# Design review: a nanobody against subtilisin inhibitor 1

Target, subtilisin inhibitor 1 from the grass family (Poaceae): MEGSLMREKAGPPAPHHQNQKTSWPEVVGMPATPAVAKIMGDRPDVAVEVLPPGTHLLPGANPLRVRVFINGLGTVAKVPHVG

Starting nanobody (VHH): EVQVVESGGGLVQPGGSLRLSCAASGFTFSSSFTAIGWYRQAPGNQHERVAIIPLDGSTEYPDSVKGRFTISRDNAKNTGYLQMNSLKSEDTAVYYCATMTLASGGIYYTYWGQGTQVTVSS

Predicted starting complex, target first:
């Protein structure tokens, strides 16, 4: 049972067996803060990384990550998705 | 470090009311809170979001609780609240507070409390 910081089963994980949302086309054009709230409200199991345009990304997918690309006005520029 | 603690659960009759509290600490994050959400899970069921309040105050509720539940926040006390009115037996669940905040490294994470039991029974 002991890990260095084993999380108790107190918090709710996202359901494994449903078609979980993986894409948020509805947040394009929104300010970043409400967009992040929408994404994390729908998928509280993901971490959200807010990035400027043109950010170089290393290869690889992460099923518990959503990247949100913003433009210079602080609004969501591309459809965020899991990966 | 961020800590989240729920309180205010209990046993209540149908039609009754409860107010849940969500106390957060971790001083480096008070100005960076993005959203506070409440989630519930009944035994054998999936998790359900019942309320969320982003920093801009635009609240959202599912139809199952809309008009009965109200989320609010008191930033001076670093505390969120869920007012639950007209409670029904189907509202019986463990209720969890989630704070969705900007952490170091520029990444937003969800920090969960331990849960507080709400039981609606005649």
């Amino acid at each position: 049972m002991e890990g260095s910081l084993m999380r108790e089963k107190a918090g709710p994980p996202a359901p494994h067996h449903q078609n979980q949302k993986t894409s948020w086309p509805e947040v394009v054009g929104m300010p970043a803060t409400p967009a992040v709230a929408k994404i994390m409200g729908d998928r509280p199991d993901v971490a959200v990384e807010v990035l400027p345009p043109g950010t170089h990304l290393l290869p690889g997918a992460n099923p518990l990550r959503v990247r949100v690309f913003i433009n210079g006005l602080g609004t969501v520029a591309k459809v965020p998705h899991v990966g | 470090e961020v800590q989240v603690v729920e309180s205010g659960g209990g046993l209540v009759q149908p039609g009754g009311s409860l107010r849940l509290s969500c106390a957060a600490s971790g001083f480096t994050f008070s100005s960076s809170f993005t959203a506070i959400g409440w989630y519930r899970q009944a035994p054998g069921n999936q998790h359900e979001r019942v309320a969320i309040i982003p920093l801009d105050g635009s609240t959202e509720y599912p139809d199952s609780v809309k008009g009965r539940f109200t989320i609010s926040r008191d930033n001076a006390k670093n505390t969120g609240y869920l007012q639950m009115n007209s409670l029904k037996s189907e509202d019986t669940a463990v209720y969890y507070c989630a704070t969705m905040t900007l952490a170091s490294g520029g990444i937003y994470y969800t920090y969960w409390g331990q849960g507080t039991q709400v039981t609606v029974s005649s």

The site on the target comprises a helix face from T33 to D42, a loop through P44, a strand from A47 to L51, and a proline-rich stretch near the N terminus. The nanobody meets it with both CDR loops and framework residues. Numbering is sequential along each chain and follows no antibody scheme. All structures and binding effects here are computed predictions, not experimental results.

## Round 1: position 52

The mutation is I to L at position 52 in CDR2, where the isoleucine rests against target A37. In terms of binding the target, it is predicted to leave the binder on par with the starting design, which remains the parent sequence. Leucine leans on target G41 instead, apparently trading one small helix contact for another.

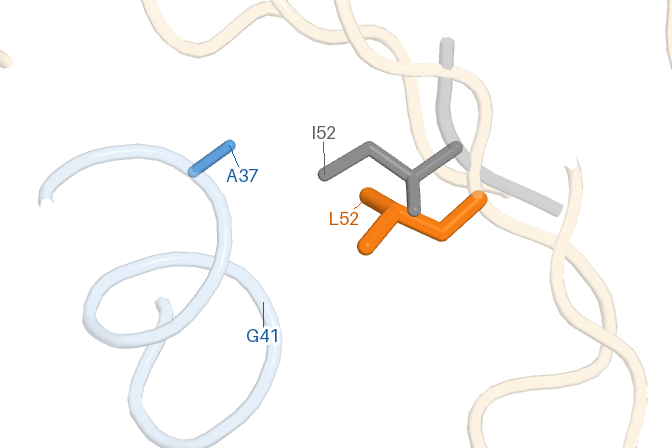
I to L at position 52, with the old side chain in gray, the new one in orange, and target A37 and G41 in blue. In every panel, a dashed line is a polar contact in that particular model; the discussion ignores those that don't recur across predictions.

## Round 2: positions 55 and 106

This round combines L to R at position 55 in CDR2 with G to Y at position 106 in CDR3. L55 has no consistent target contact, and G106 only grazes target V48, E49 and V50. In this variant, predicted recognition of the target is better, and both mutations are carried forward.

Y106 forms a backbone-to-backbone hydrogen bond with target V50, while R55 just reaches target T33. Binder T34, Q46 and H47 gain contacts with target A37, H16 and A14, respectively, and binder I107 loses its packing against target E49. Replacing a flexible glycine may steady CDR3 along the target strand, but neither mutation can be credited alone.

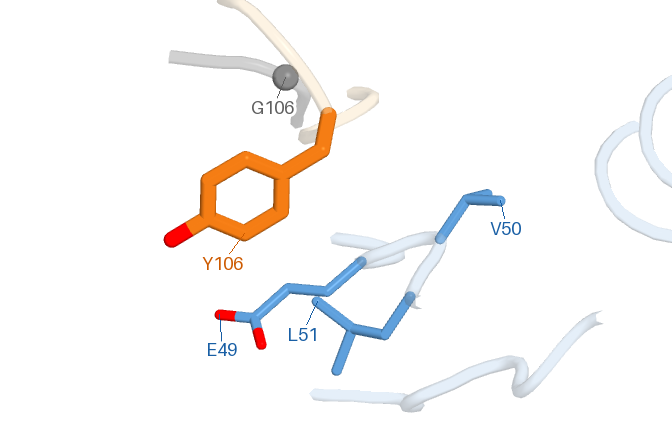
G to Y at position 106, beside target E49, V50 and L51.

## Round 3: position 34

The mutation is T to I at position 34 in CDR1, where the threonine sits against target V36 and A37. The modelled interaction with the target benefits, and the variant becomes the parent sequence.

Isoleucine keeps both contacts and adds target T33. The pose shifts, costing binder H47 its hydrogen bond to target A14 and binder W112 its contact with target P13. A nonpolar side chain probably suits this largely hydrophobic helix patch better than one bearing a hydroxyl.

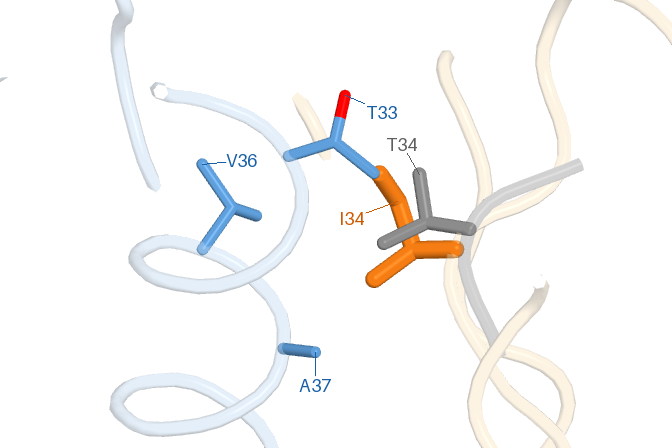
T to I at position 34, beside target T33, V36 and A37.

## Round 4: position 109

Next comes Y to R at position 109 in CDR3. The tyrosine lies against target E8 and hydrogen-bonds to its backbone. The mutation is expected to make the binder superior to the parent sequence, and it is kept.

Arginine rests on target A47 instead. Engaging the strand may be worth more than holding the N-terminal segment, although the contacts do not settle this, and the new charge forms no salt bridge.

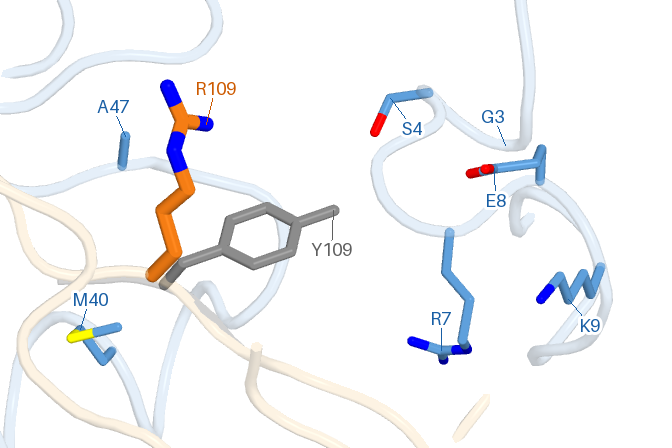
Y to R at position 109, with target residues including E8, M40 and A47.

## Round 5: position 107

The mutation is I to H at position 107, a CDR3 residue that only brushes target A47, V48 and E49. Predicted recognition of the target is poorer in this variant, so I107 stays.

Histidine lies against target E49 and hydrogen-bonds to it, while binder H47 loses contact with target P12. The new bond may not repay the loss of isoleucine, whose branching near the backbone favors an extended strand conformation.

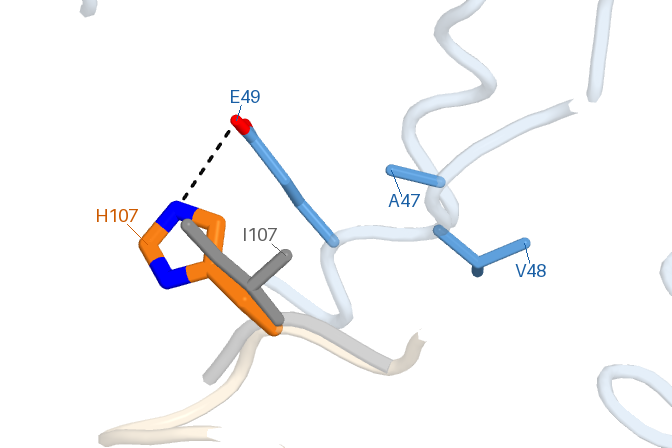
I to H at position 107, beside target A47, V48 and E49.

## Round 6: positions 54 and 108

This round pairs P to S at position 54 in CDR2 with Y to N at position 108 in CDR3. P54 grazes target A37. Y108 covers target V36, M40 and V50 and shares a backbone hydrogen bond with V48. The computed interaction suffers, and neither mutation is kept.

S54 remains marginal. N108 retains the backbone pairing and the contacts with target V36 and M40. It adds packing and a hydrogen bond at V48 but loses V50. A small polar amide is plausibly a poor cover for this hydrophobic patch, though removing the proline may also matter.

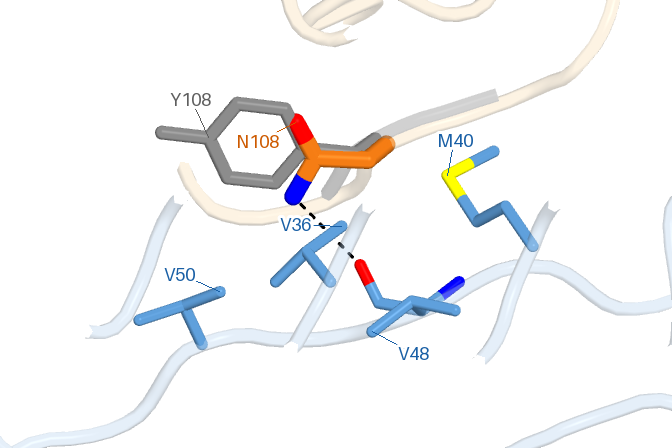
Y to N at position 108, beside target V36, M40, V48 and V50.

## Round 7: position 55

The mutation is R to S at position 55, where the arginine hydrogen-bonds to target T33. In predicted binding, the variant is on par with the parent sequence, which is retained. Serine makes only glancing contact with T33, suggesting that the hydrogen bond contributes little.

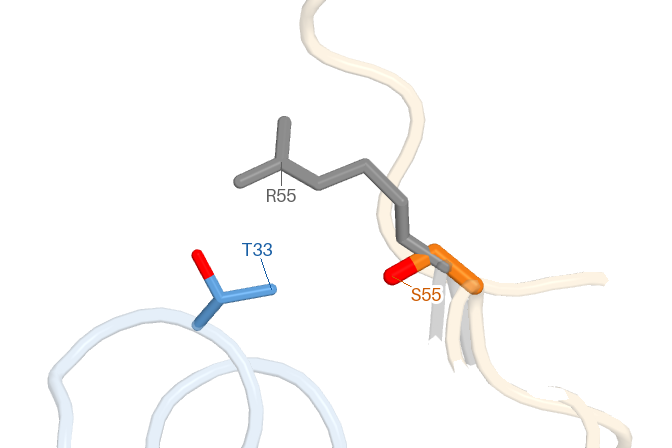
R to S at position 55, near target T33.

## Round 8: position 106

This round tests Y to S at position 106. The tyrosine lies against target E49 and L51 and pairs its backbone with V50. Modelled recognition of the target is intact, and the parent sequence stands.

Serine keeps the pairing and adds packing and another hydrogen bond at target V50, while binder I107 regains target E49. The backbone pairing seems to matter more than the ring, though the new contacts may also compensate.

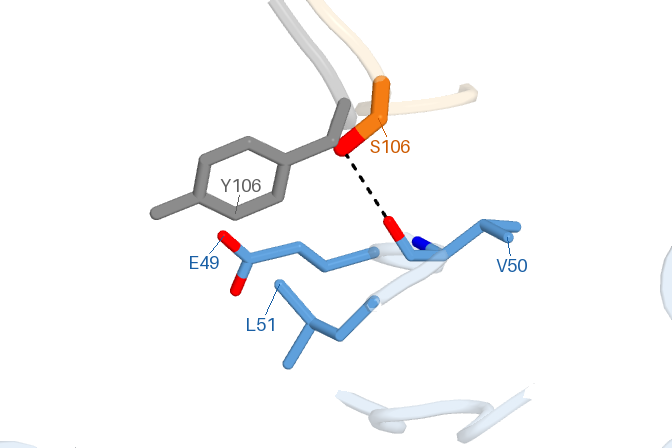
Y to S at position 106, beside target E49, V50 and L51.

## Round 9: position 107

The mutation is I to Y at position 107, where isoleucine lightly touches the target strand from A47 to E49. The predicted interaction suffers, and the mutation is dropped.

Tyrosine settles on target A47, which binder R109 loses, while binder H47 gains target P13 and Q18. The ring may compete with R109. Since histidine also fares worse, a shared explanation is that this position prefers a branched aliphatic residue to an aromatic one.

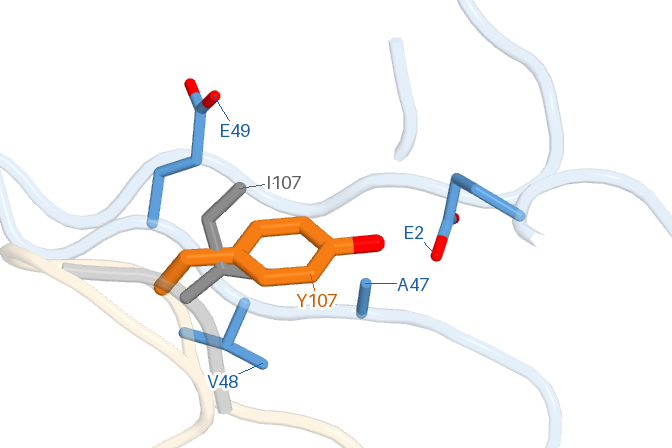
I to Y at position 107, with target E2, A47, V48 and E49.

## Round 10: positions 52 and 56

Two CDR2 mutations come together: I to T at position 52 and D to I at position 56. I52 skims target A37 and G41, and D56 has no lasting contact. The pair is expected to leave binding level with the parent sequence and is not adopted.

T52 grazes target G41, and I56 rests on target T33 and P34. Binder H47 gains target P13. Binder E60 forms a salt bridge with target K38 but also approaches the like-charged D42, so gains and penalties may cancel.

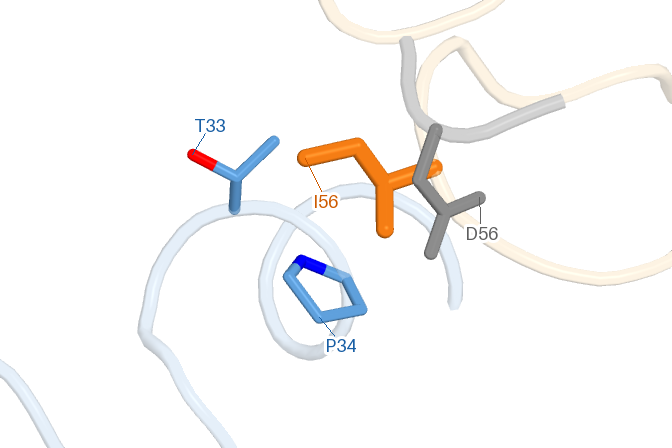
D to I at position 56, beside target T33 and P34.

## Round 11: position 34

The mutation is I to V at position 34, where isoleucine contacts target V36 and A37. Predicted recognition is intact in the valine variant, and I34 is retained. Valine holds both contacts, consistent with a helix patch that favors a branched nonpolar residue and tolerates one carbon fewer.

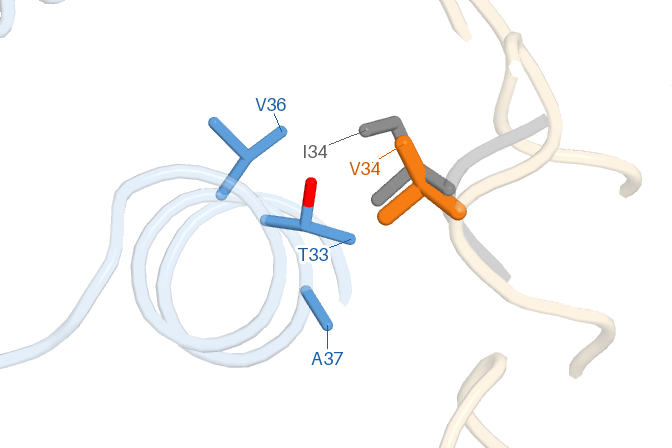
I to V at position 34, beside target T33, V36 and A37.

## Round 12: position 110

Next is T to D at position 110 in CDR3. The threonine sits against target P44 and hydrogen-bonds to its backbone. The computed interaction suffers badly, and T110 stays.

The variant cannot be placed reliably on the target, so its contacts are unknown. A proline backbone can only accept a hydrogen bond, and charged aspartate cannot donate one, which may explain the loss.

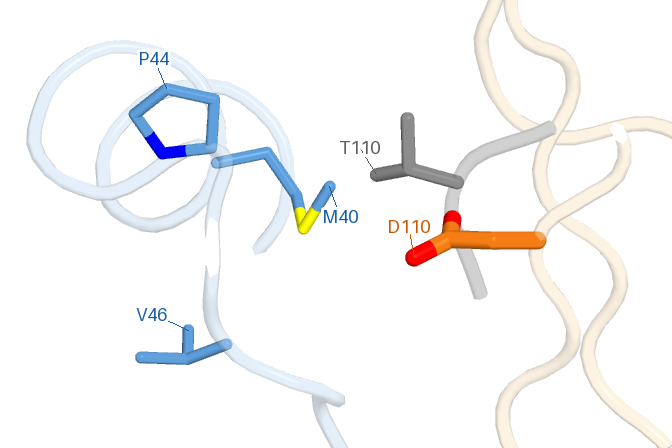
T to D at position 110, with target M40, P44 and V46.

## Round 13: position 100

The mutation is M to K at position 100 in CDR3, where methionine lies over target M40 and G41. It is predicted to make the binder far inferior to the parent sequence and is discarded.

Lysine still reaches target M40 but loses G41. Although similar to methionine in length, it probably pays heavily for bringing a charge against an uncharged part of the helix.

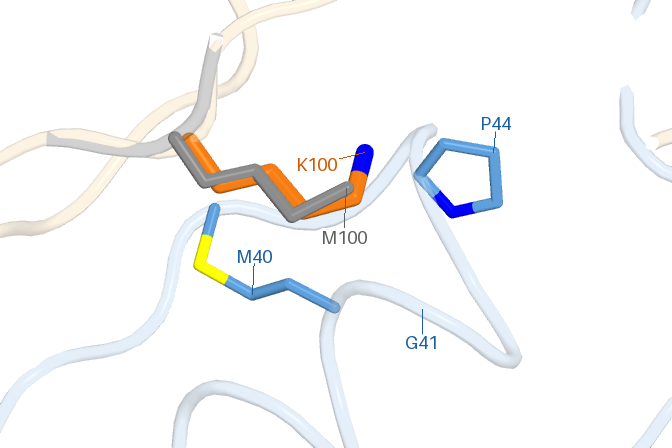
M to K at position 100, beside target M40, G41 and P44.

## Round 14: position 106

This round tests Y to I at position 106, where tyrosine contacts target E49 and L51 and pairs with the backbone of V50. Modelled recognition is preserved, and the parent sequence is unchanged.

Isoleucine reproduces all these contacts, and binder H47 gains target P13. Aromatic, small polar and aliphatic residues thus perform alike here, which points to their shared backbone hydrogen bond as the useful feature.

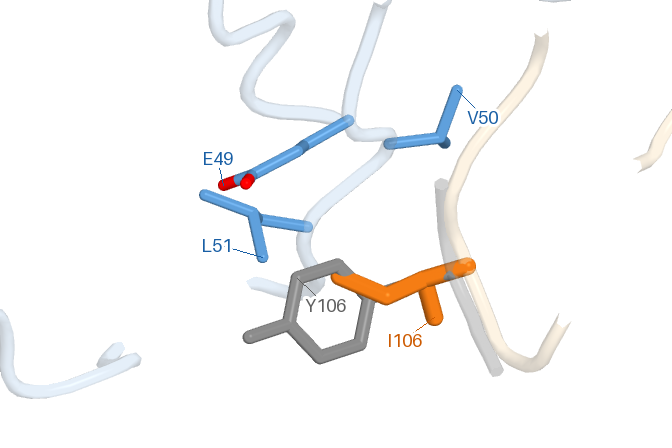
Y to I at position 106, beside target E49, V50 and L51.

## Round 15: position 110

The mutation is T to I at position 110, replacing the threonine that touches and hydrogen-bonds to target P44. The predicted interaction suffers severely, so threonine remains.

Isoleucine contacts target M40 and P44, and binder I34 gains target T33, but the hydrogen bond is gone. Isoleucine and aspartate both lack threonine's hydroxyl, suggesting that this donor is important and that extra packing cannot replace it.

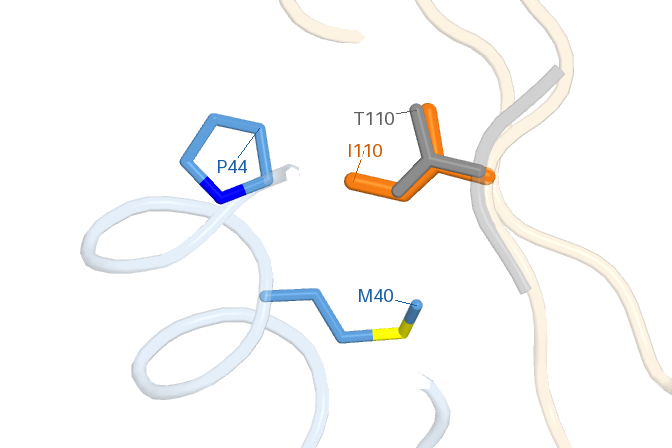
T to I at position 110, beside target M40 and P44.

## Round 16: positions 108 and 109

This round combines Y to L at position 108 with R to N at position 109. Y108 covers target V36, M40 and V50 and pairs with V48, while R109 rests on target A47. In expected binding, the variant falls far below the parent sequence, and both mutations are dropped.

No dependable pose emerges. Changing adjacent residues may disrupt the fit of CDR3 along the strand, but this round cannot divide the loss between them.

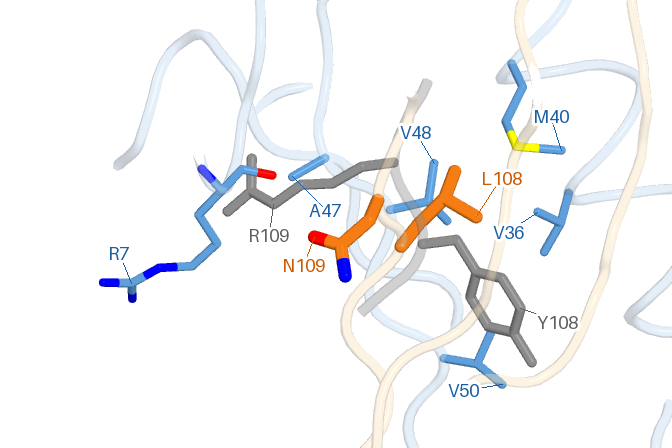
Y to L at position 108 and R to N at position 109, with target residues including V36, M40, A47, V48 and V50.

## Round 17: position 55

The mutation is R to E at position 55, reversing the charge of the residue that hydrogen-bonds to target T33. Predicted recognition is intact, and R55 stays.

Glutamate only brushes target T33, which binder I34 now contacts. With positive, neutral and negative residues faring alike, charge appears unimportant here.

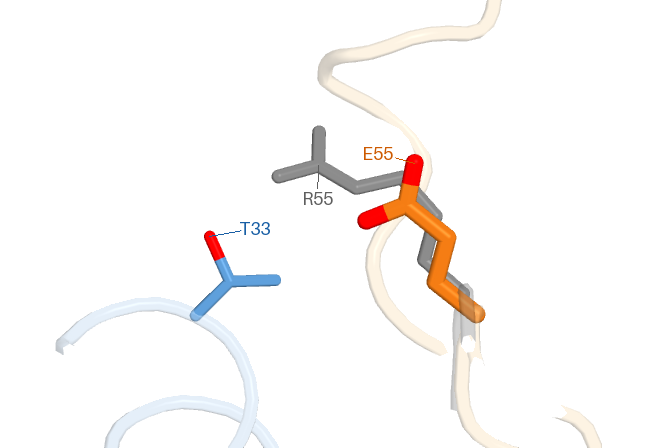
R to E at position 55, near target T33.

## Round 18: position 108

Here Y to L at position 108 is made alone, replacing the ring that spans target V36, M40 and V50. The modelled interaction suffers, and tyrosine is retained.

Like asparagine, leucine keeps target V36, M40 and the backbone pairing but contacts V48 in place of V50. The ring's reach therefore seems to matter beyond hydrophobicity. The drop is smaller than in round 16, implying that N109 adds to the damage there, at least alongside L108.

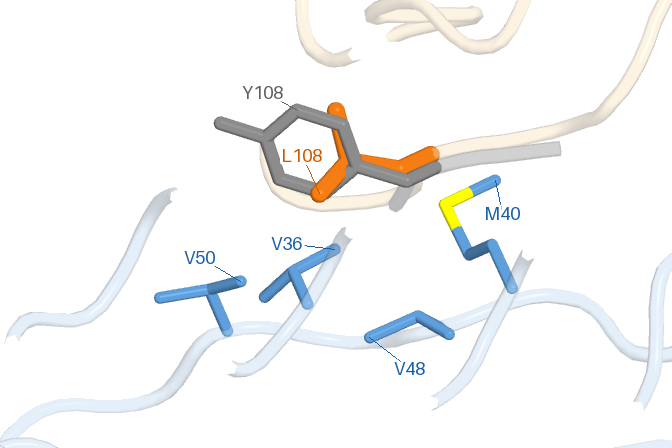
Y to L at position 108, beside target V36, M40, V48 and V50.

## Round 19: position 100

The mutation is M to D at position 100, where methionine covers target M40 and G41. It is predicted to leave the binder far inferior to the parent sequence and is not kept.

The variant has no reliable placement from which to read contacts. Both charges fare very poorly here, so the position probably needs nonpolar packing.

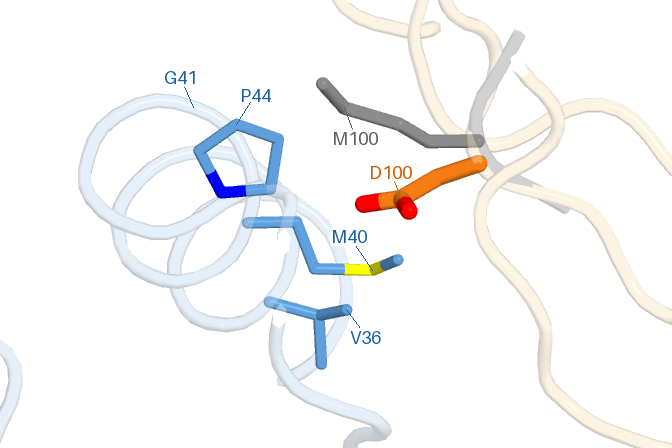
M to D at position 100, laid onto the parent sequence's pose, with target V36, M40, G41 and P44.

## The best design

The best design is the parent sequence established in round 4, which is predicted to bind far better than the start. It carries T to I at position 34, L to R at position 55, G to Y at position 106 and Y to R at position 109.

Final nanobody: EVQVVESGGGLVQPGGSLRLSCAASGFTFSSSFIAIGWYRQAPGNQHERVAIIPRDGSTEYPDSVKGRFTISRDNAKNTGYLQMNSLKSEDTAVYYCATMTLASGYIYRTYWGQGTQVTVSS

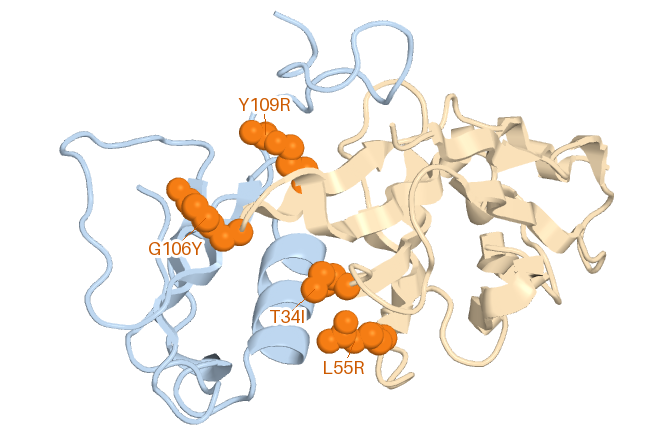
The whole final complex, with the target in pale blue, the binder in pale orange, and side chains that differ from the start as orange spheres.

## What this target wants from a binder

The predictions favor a CDR3 that pairs its backbone with target V48 and V50 while covering the neighboring helix. On the binder, they prefer nonpolar methionine at 100, a tyrosine ring at 108 and threonine's hydroxyl at 110. They also favor isoleucine or valine at 34, isoleucine at 107, and arginine over tyrosine at 109.

Binder position 106 accepts varied side chains that keep the backbone pairing, and positions 52 and 55 look tolerant. Framework Y39 and R49 hydrogen-bond to target G41, R49 forms a salt bridge with target D42, and binder W112 contacts target G11, P12 and P44. These framework positions are untested, so keeping them is the cautious choice.

The predictions argue most strongly against a charge at 100, loss of the hydroxyl at 110, and leucine at 108 combined with asparagine at 109. They also disfavor aromatic residues at 107 and smaller side chains at 108, even when these add a hydrogen bond.